# Swapping side chains on a minibinder for a Gemmatimonas outer membrane protein

The target, a Gemmatimonas outer membrane protein (possibly just one domain): MIARFARFAAAAALVAALPLTASAQFAKGDRVGTVNFMTGGDYNGSGVGVQAEWGILPIGKATLGIGGFVGYQSDSETYGTFKASNSVMPFMAIGNVHFPIASQPKLDLYAGASVGIIRVSWDSNVPAAYNVDGSDTDTGFGIQGGARYWFGSKLGLNGQIGIGDIPLLHAGLSLKF

The starting 75-residue binder: DEESEEIIAELKEALAEIRAQMKIVEAQLLVLKAIPAKGAKEKMALFQERRPYFAPLGNLDADEQEVEAELRRRQ

Computed backbone of the complex, before any changes:
């Protein structure tokens, strides 16, 4: 019991000792790039996405960020002699409001929305009578909430949940540049 | 010789049953393909609805080819 608490307290103390002012959560002028693994949502499958976000405007204690997101998500399956896949490439503008938590200075929570275009594709090797391969584009929309945890002034973890035309779960790395 | 004729008859009956089952799966796929879709999201959703039927159709196609090959060997 005591030894376990001591190790947990030591780990928490090391994290808490990182410079707070140099790694402030998310503020005007910040520029954050993120690379995420993504999975789930309406289109299923998995993929990767990259985004960039700029802090542009304080709103009370919160900060508005805007940016862009590009991803690729694919779901493939083999069915005996047949194979089928579908994929989605979102190209989205993002807007997030970031909420500081004073007691958790390394934690950057946010919620926001995305809008842009999606390119969907589907293909298979089944006979054309049953399916014709194709692709098309549409307006894409999403609502997201997530968190970044900053190890230091430049590098952090990102986690995000999304609904709409963006994948359900995102996990990856963020870098202030 | 008489035994061989019984095997051929069984294979022909199995082939007919395989083809009947294929028609059922094909009909389901054709119904889904006939649903109109104007937007990219609707087209993708209908493709995703068709995917589960590809497995039984692929298995039946493989079975049909096997039975046809066996019939050719025996005739």
């Amino acid at each position: 019991m005591i030894a376990r608490f001591a190790r947990f307290a030591a780990a928490a103390a090391l994290v808490a000792a990182l410079p707070l002012t140099a790694s402030a959560q998310f503020a005007k002028g910040d520029r954050v790039g993120t690379v995420n693994f993504m999975t789930g949502g309406d289109y299923n499958g998995s993929g990767v996405g990259v985004q960039a976000e700029w802090g542009i405007l304080p709103i009370g204690k919160a900060t508005l960020g805007i940016g862009g997101f590009v991803g690729y998500q694919s779901d493939s399956e083999t069915y005996g002699t047949f194979k089928a896949s579908n994929s989605v490439m979102p190209f989205m503008a993002i807007g997030n409001v970031h909420f500081p938590i004073a007691s958790q200075p390394k934690l950057d929570l946010y919620a926001g929305a995305s809008v842009g275009i999606i390119r969907v594709s589907w293909d298979s090797n089944v006979p054309a009578a049953y399916n014709v391969d194709g692709s098309d584009t549409d307006t894409g929309f999403g609502i997201q909430g997530g968190a970044r945890y900053w190890f230091g002034s430049k590098l952090g973890l990102n986690g995000q949940i999304g609904i709409g035309d963006i994948p359900l779960l995102h996990a990856g790395l963020s870098l202030k540049f | 010789d008489e035994e061989s004729e019984e095997i051929i008859a069984e294979l022909k009956e199995a082939l007919a049953e395989i083809r009947a089952q294929m028609k059922i799966v094909e009909a389901q796929l054709l119904v889904l393909k006939a649903i109109p879709a104007k937007g990219a999201k609707e087209k993708m959703a209908l493709f995703q609805e068709r995917r589960p039927y590809f497995a039984p159709l692929g298995n039946l196609d493989a079975d049909e080819q096997e039975v046809e090959a066996e019939l050719r060997r025996r005739q």

The site combined target strands, carrying Tyr79, Phe82, Trp122, Asp136 and Asp138, with loops, including Val126 to Val132. The binder's first helix met target Tyr130, while its second lay across the strands.

The structures and binding effects here, however plausible, were computed rather than measured. Each mutant was built on and compared with the template, meaning the best design so far.

## 1. Lys43Glu

Let's talk about Lys43Glu: it left predicted binding about the same. Both side chains packed against target Trp122, but a salt bridge to target Asp136 became a pairing of like charges. That bridge was apparently dispensable. The template stayed.

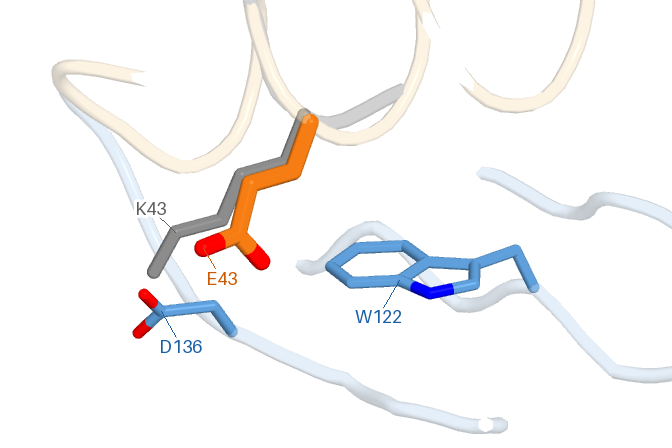
Lys43Glu beside target Trp122 and Asp136, with the old side chain gray, the new one orange and target residues blue. The close-ups each come from a single predicted structure, whose polar contacts are dashed; a bond that most other predictions lack is treated as absent in the text.

## 2. Phe47Leu and Ala55Thr

The predicted affinity class for Phe47Leu with Ala55Thr was compromised. Phe47 had covered target Ser85, Asn86, Trp122 and Asn131, and Ala55 had touched target Tyr79. The mutant had no reliable pose, so either the lost ring or the branched threonine could have been responsible.

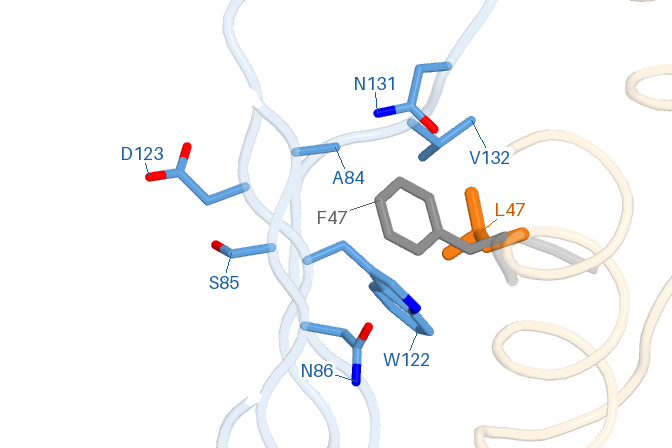
Phe47Leu with target residues including Asn86, Trp122 and Asn131.

## 3. Leu57Gln

Modelled affinity after Leu57Gln stood below the template's. Leucine had rested against target Phe82 and Tyr130. No convincing pose emerged, but a polar amide was presumably a poor partner for those rings.

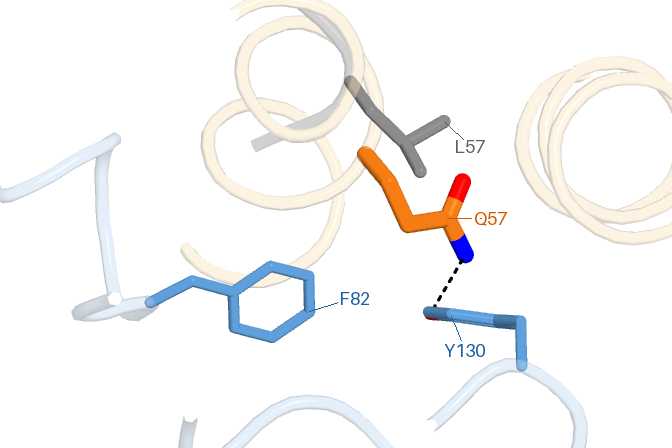
Leu57Gln near target Phe82 and Tyr130.

## 4. Ala40Lys

Given Ala40Lys, predicted binding dropped. Alanine had nestled against target Asp136, Thr137 and Asp138. Lysine might seem ideal beside aspartates, but the complex could not be modelled confidently, perhaps because a long side chain lacked room.

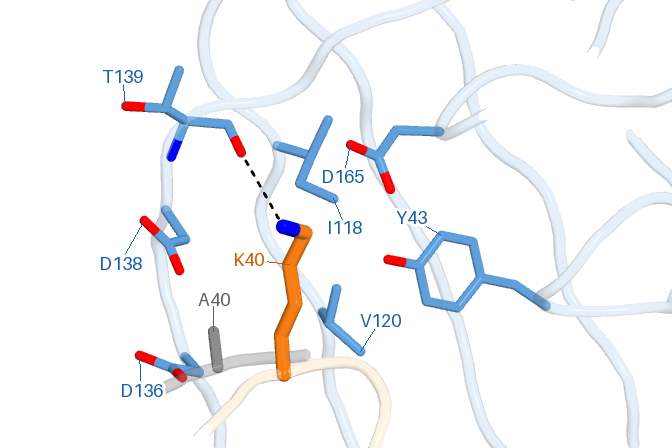
Ala40Lys with target residues including Asp136 and Asp138.

## 5. Ala55Gly and Leu57Trp

Swapped into the template, Ala55Gly and Leu57Trp severely impaired predicted binding, leaving no trustworthy pose. Glycine removed the methyl that had met target Tyr79 and may have loosened the helix. Tryptophan may equally have been too bulky beside target Phe82 and Tyr130.

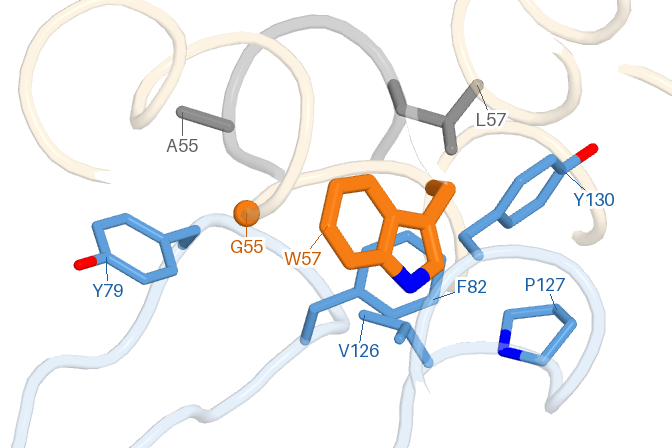
Leu57Trp and Ala55Gly laid onto the earlier design's pose, near target Tyr79, Phe82 and Tyr130.

## 6. Glu26Arg and Leu57Tyr

Glu26Arg with Leu57Tyr probably improved binding, going by the prediction. Arg26 still leaned on target Tyr130, without glutamate's hydrogen bond. Tyr57 kept leucine's partners and also reached target Val126 and Pro127. That wider coverage could explain the gain, though neither swap was tested alone. This mutant became the template.

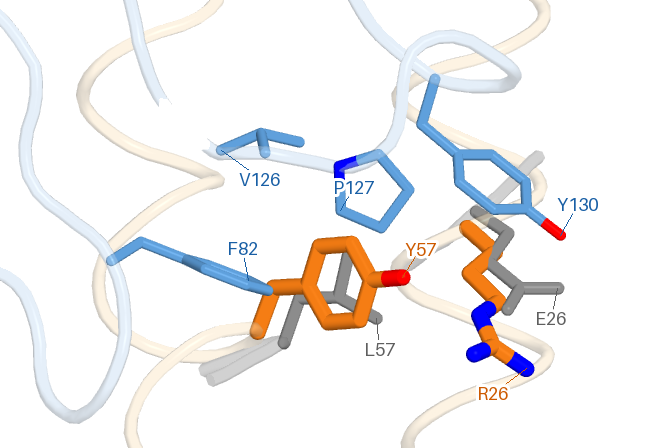
Leu57Tyr and Glu26Arg with target Phe82, Val126, Pro127 and Tyr130.

## 7. Arg26Met and Ala55Ile

Next came Arg26Met with Ala55Ile, which badly hurt predicted binding. The original residues had touched target Tyr130 and Tyr79, respectively. Branched isoleucine might have crowded Tyr79, but without a dependable pose or separate tests, the cause stayed open.

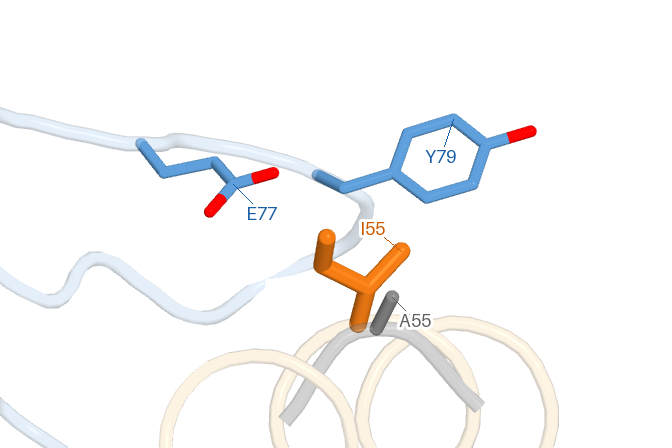
Ala55Ile near target Glu77 and Tyr79.

## 8. Lys43Phe and Arg50Ala

For Lys43Phe with Arg50Ala, computed affinity was heavily compromised, and the pose was uncertain. Alanine could not replace Arg50's hydrogen bonds to target Asn131 and the Val132 backbone. Position 43 had tolerated a charge reversal, but a rigid ring beside target Trp122 might also have done harm.

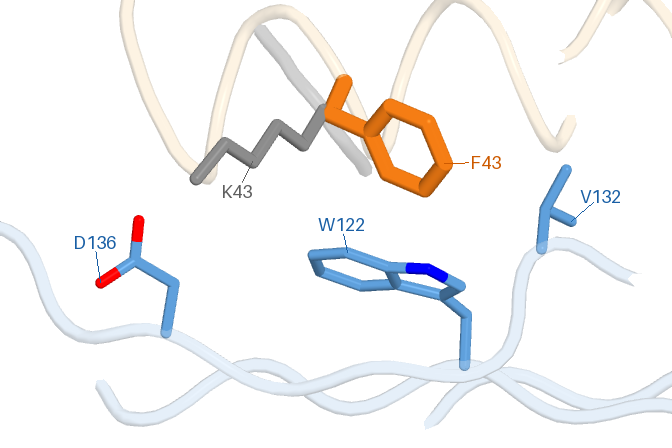
Lys43Phe near target Trp122, Val132 and Asp136.

## 9. Ala40Met

Predicted affinity after Ala40Met fell below the template's. Methionine reached target Ile118 and Val120, but the binder's neighboring Lys41 lost its packing on target Ile118 and Asp138 and its hydrogen bond to the Thr139 backbone. As with lysine, extra length at position 40 seemed costly.

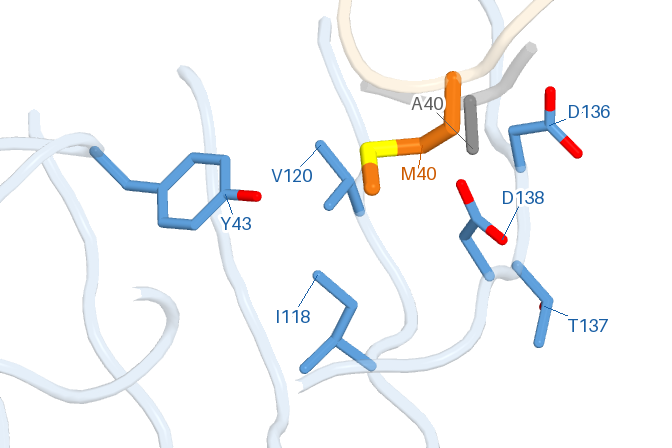
Ala40Met with target residues including Ile118, Val120 and Asp138.

## 10. Lys41Arg and Phe54Tyr

With Lys41Arg and Phe54Tyr, modelled binding stayed roughly level. Arg41 added a salt bridge to target Asp138 but left Ile118. Tyr54 hydrogen-bonded to target Asn131, while binder Arg50 lost its bonds to Asn131 and Val132. These trades may have cancelled out, and neither swap was kept.

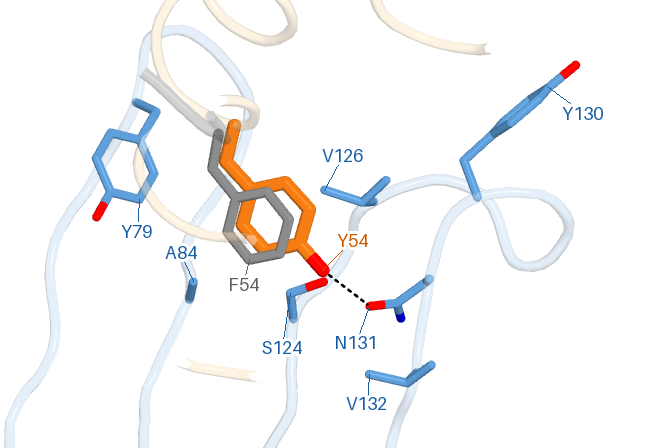
Phe54Tyr with target residues including Tyr79, Val126 and Asn131.

## 11. Phe54Ile

Placed in the template, Phe54Ile boosted predicted binding. Isoleucine kept the packing on target Tyr79, Ala84 and Val126 but no longer touched Asn131. Binder Arg50 switched its hydrogen bonding to the target's Tyr130 backbone, and binder Lys33 bonded to the Asn131 backbone. The smaller side chain may have let that loop settle better. This became the template.

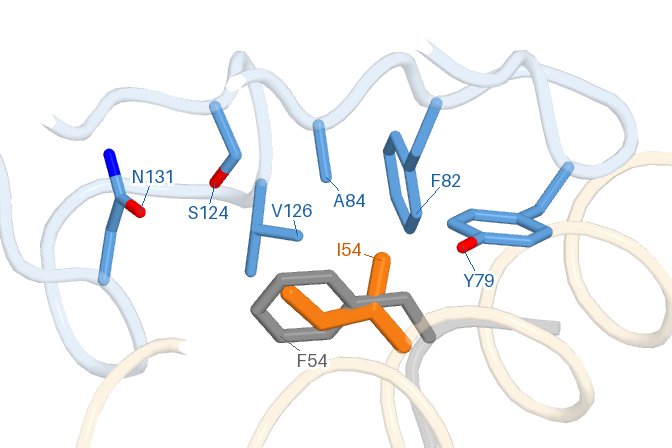
Phe54Ile with target residues including Tyr79, Ala84 and Val126.

## 12. Arg50His and Ala55Val

Arg50His with Ala55Val was predicted to impair binding greatly. Histidine kept contact with target Val132 but lost the bond to the Tyr130 backbone. Valine touched target Glu77 as well as Tyr79, while binder Arg51 and Gly58 lost hydrogen bonds to the target backbone. Shorter reach at 50, crowding at 55, or both could have been responsible.

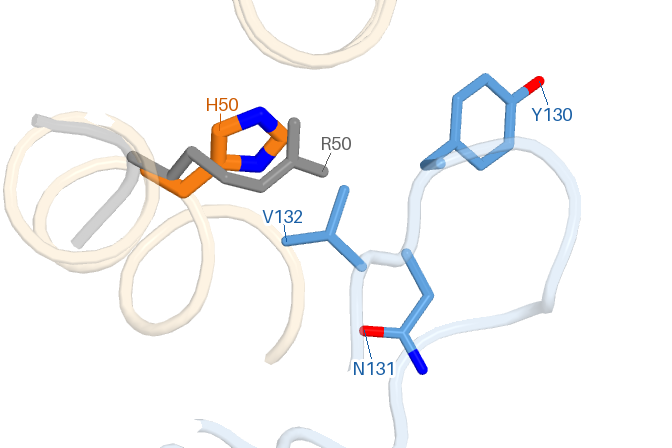
Arg50His near target Tyr130, Asn131 and Val132.

## 13. Leu29Tyr

Then there was Leu29Tyr, which hurt predicted binding considerably. Leucine had sat against target Tyr130. The larger, more polar ring may not have fitted there, although no credible pose was available to show it.

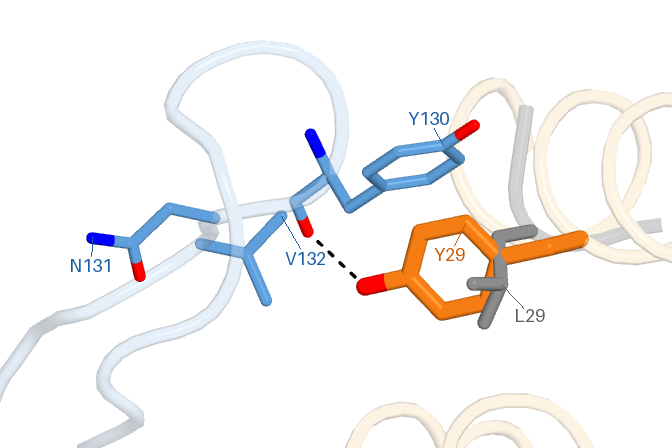
Leu29Tyr beside target Tyr130, Asn131 and Val132.

## 14. Lys41Arg and Ile54Phe

Expected affinity for Lys41Arg with Ile54Phe was severely compromised. Arg41 again traded packing on target Ile118 for a salt bridge to Asp138. Phe54 returned to target Asn131, and the backbone bonds gained with isoleucine disappeared. Undoing an earlier improvement likely contributed, but arginine's share was unresolved.

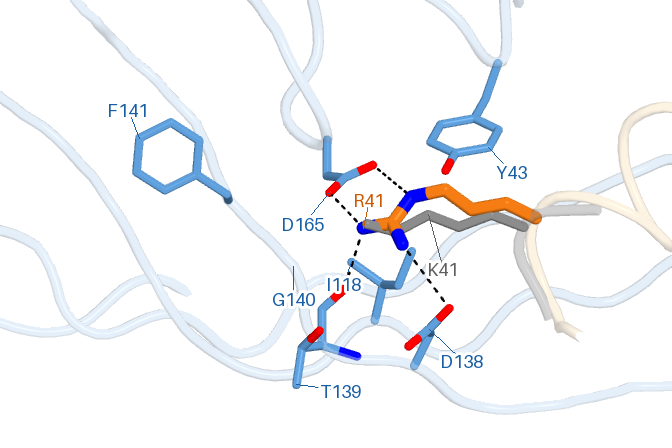
Lys41Arg with target residues including Ile118, Asp138 and Asp165.

## 15. Pro52Val and Asn59Tyr

After Pro52Val and Asn59Tyr, predicted affinity stood above the template's. Tyr59 replaced a hydrogen bond to the target's Gly80 backbone with packing on Tyr79 and Gly80. Position 52 made no consistent target contact either way, though removing proline could have steadied the helix. Either might have helped, and both entered the template.

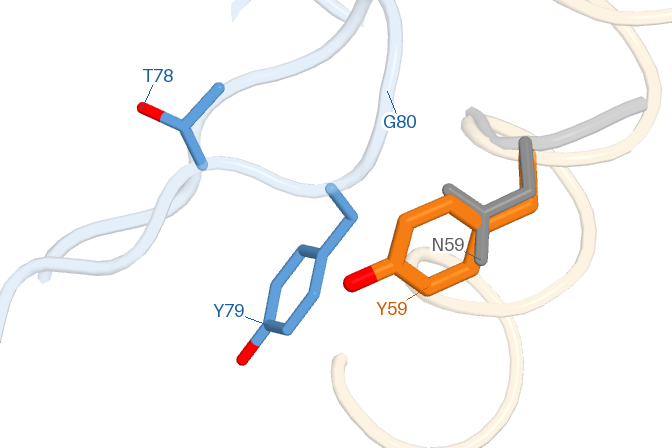
Asn59Tyr near target Thr78, Tyr79 and Gly80.

## 16. Gly58Ala

Given Gly58Ala, computed binding dropped steeply. Glycine's backbone had hydrogen-bonded to that of target Thr81. Alanine packed on target Tyr79 and Phe82 instead, while binder Arg51 and Tyr59 lost their hold on Tyr79. Even a methyl seemed enough to prevent the close backbone approach.

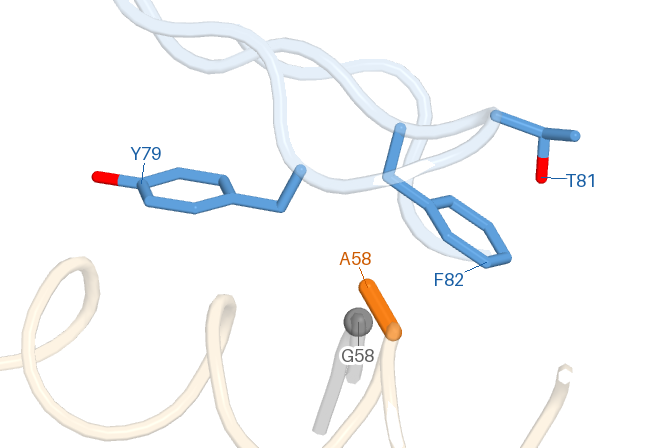
Gly58Ala with target Tyr79, Thr81 and Phe82.

## 17. Lys33Arg

Swapped in, Lys33Arg barely altered predicted binding. Arginine retained the bond to the target's Ala129 backbone and the contact with Val132, losing the bond to Ala128. Either long, positive side chain apparently suited this loop. The template kept lysine.

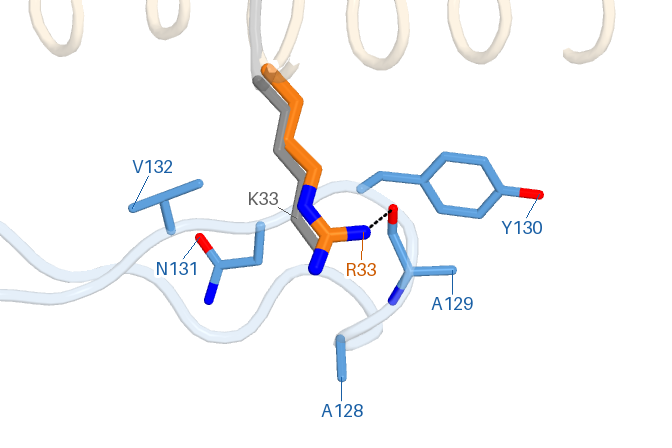
Lys33Arg beside target Ala128 to Val132.

## 18. Gly58Ser and Ala62His

Gly58Ser with Ala62His probably impaired binding badly, according to the modelling. Serine bonded to the target's Tyr79 backbone, but the Thr81 bond vanished, and binder Arg51 and Tyr59 again lost Tyr79. Ala62 had only grazed target Gly80 and Thr81, and histidine found no stable contact. The resemblance to Gly58Ala pointed toward position 58, without clearing histidine.

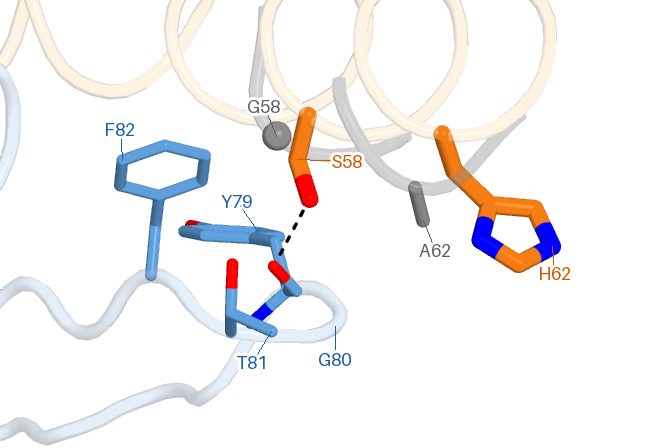
Gly58Ser and Ala62His with target Tyr79, Gly80, Thr81 and Phe82.

## What this target wants

The best design was mutant 15, carrying Glu26Arg, Pro52Val, Phe54Ile, Leu57Tyr and Asn59Tyr. Its predicted binding was far better than the starting binder's, with a confidently modelled interface.

Its sequence: DEESEEIIAELKEALAEIRAQMKIVRAQLLVLKAIPAKGAKEKMALFQERRVYIAPYGYLDADEQEVEAELRRRQ

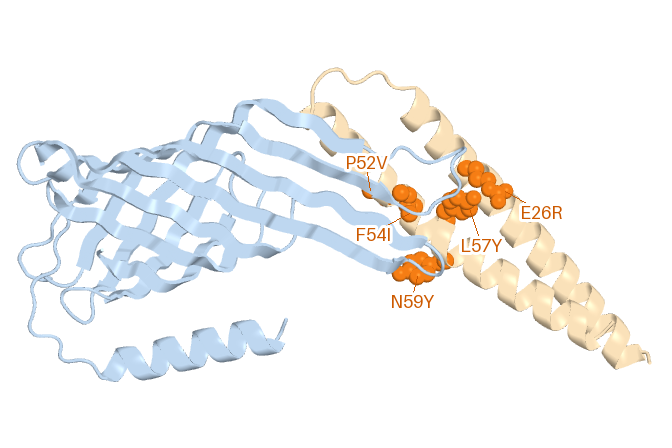
The final complex, with the target pale blue, the binder pale orange and side chains differing from the start as orange spheres.

The predictions favored well-fitted packing around the target's aromatic residues: binder Leu29 against Tyr130, Ile54 against Tyr79 and Val126, and Tyr57 against Phe82 and Tyr130. Tyr57, like Arg26, Val52 and Tyr59, arrived as half of a pair, so individual credit remained uncertain. Binder Phe47 covered target Trp122, and Met44 lay against target Val120.

Long, positive side chains supplied polar contacts: binder Lys33 (or arginine) and Arg50 to the target's loop backbone, Lys41 to target Asp165, and Arg51 to target Asp75. The charge at binder position 43 mattered little.

Above all, the predictions favored keeping tight spots small, with glycine at binder position 58 and alanine at 40. Alanine also looked safest at 55, though its replacements were only tried in pairs. They argued against glutamine at 57, tyrosine at 29, and added bulk that gained contacts at the expense of hydrogen bonds to the target's backbone.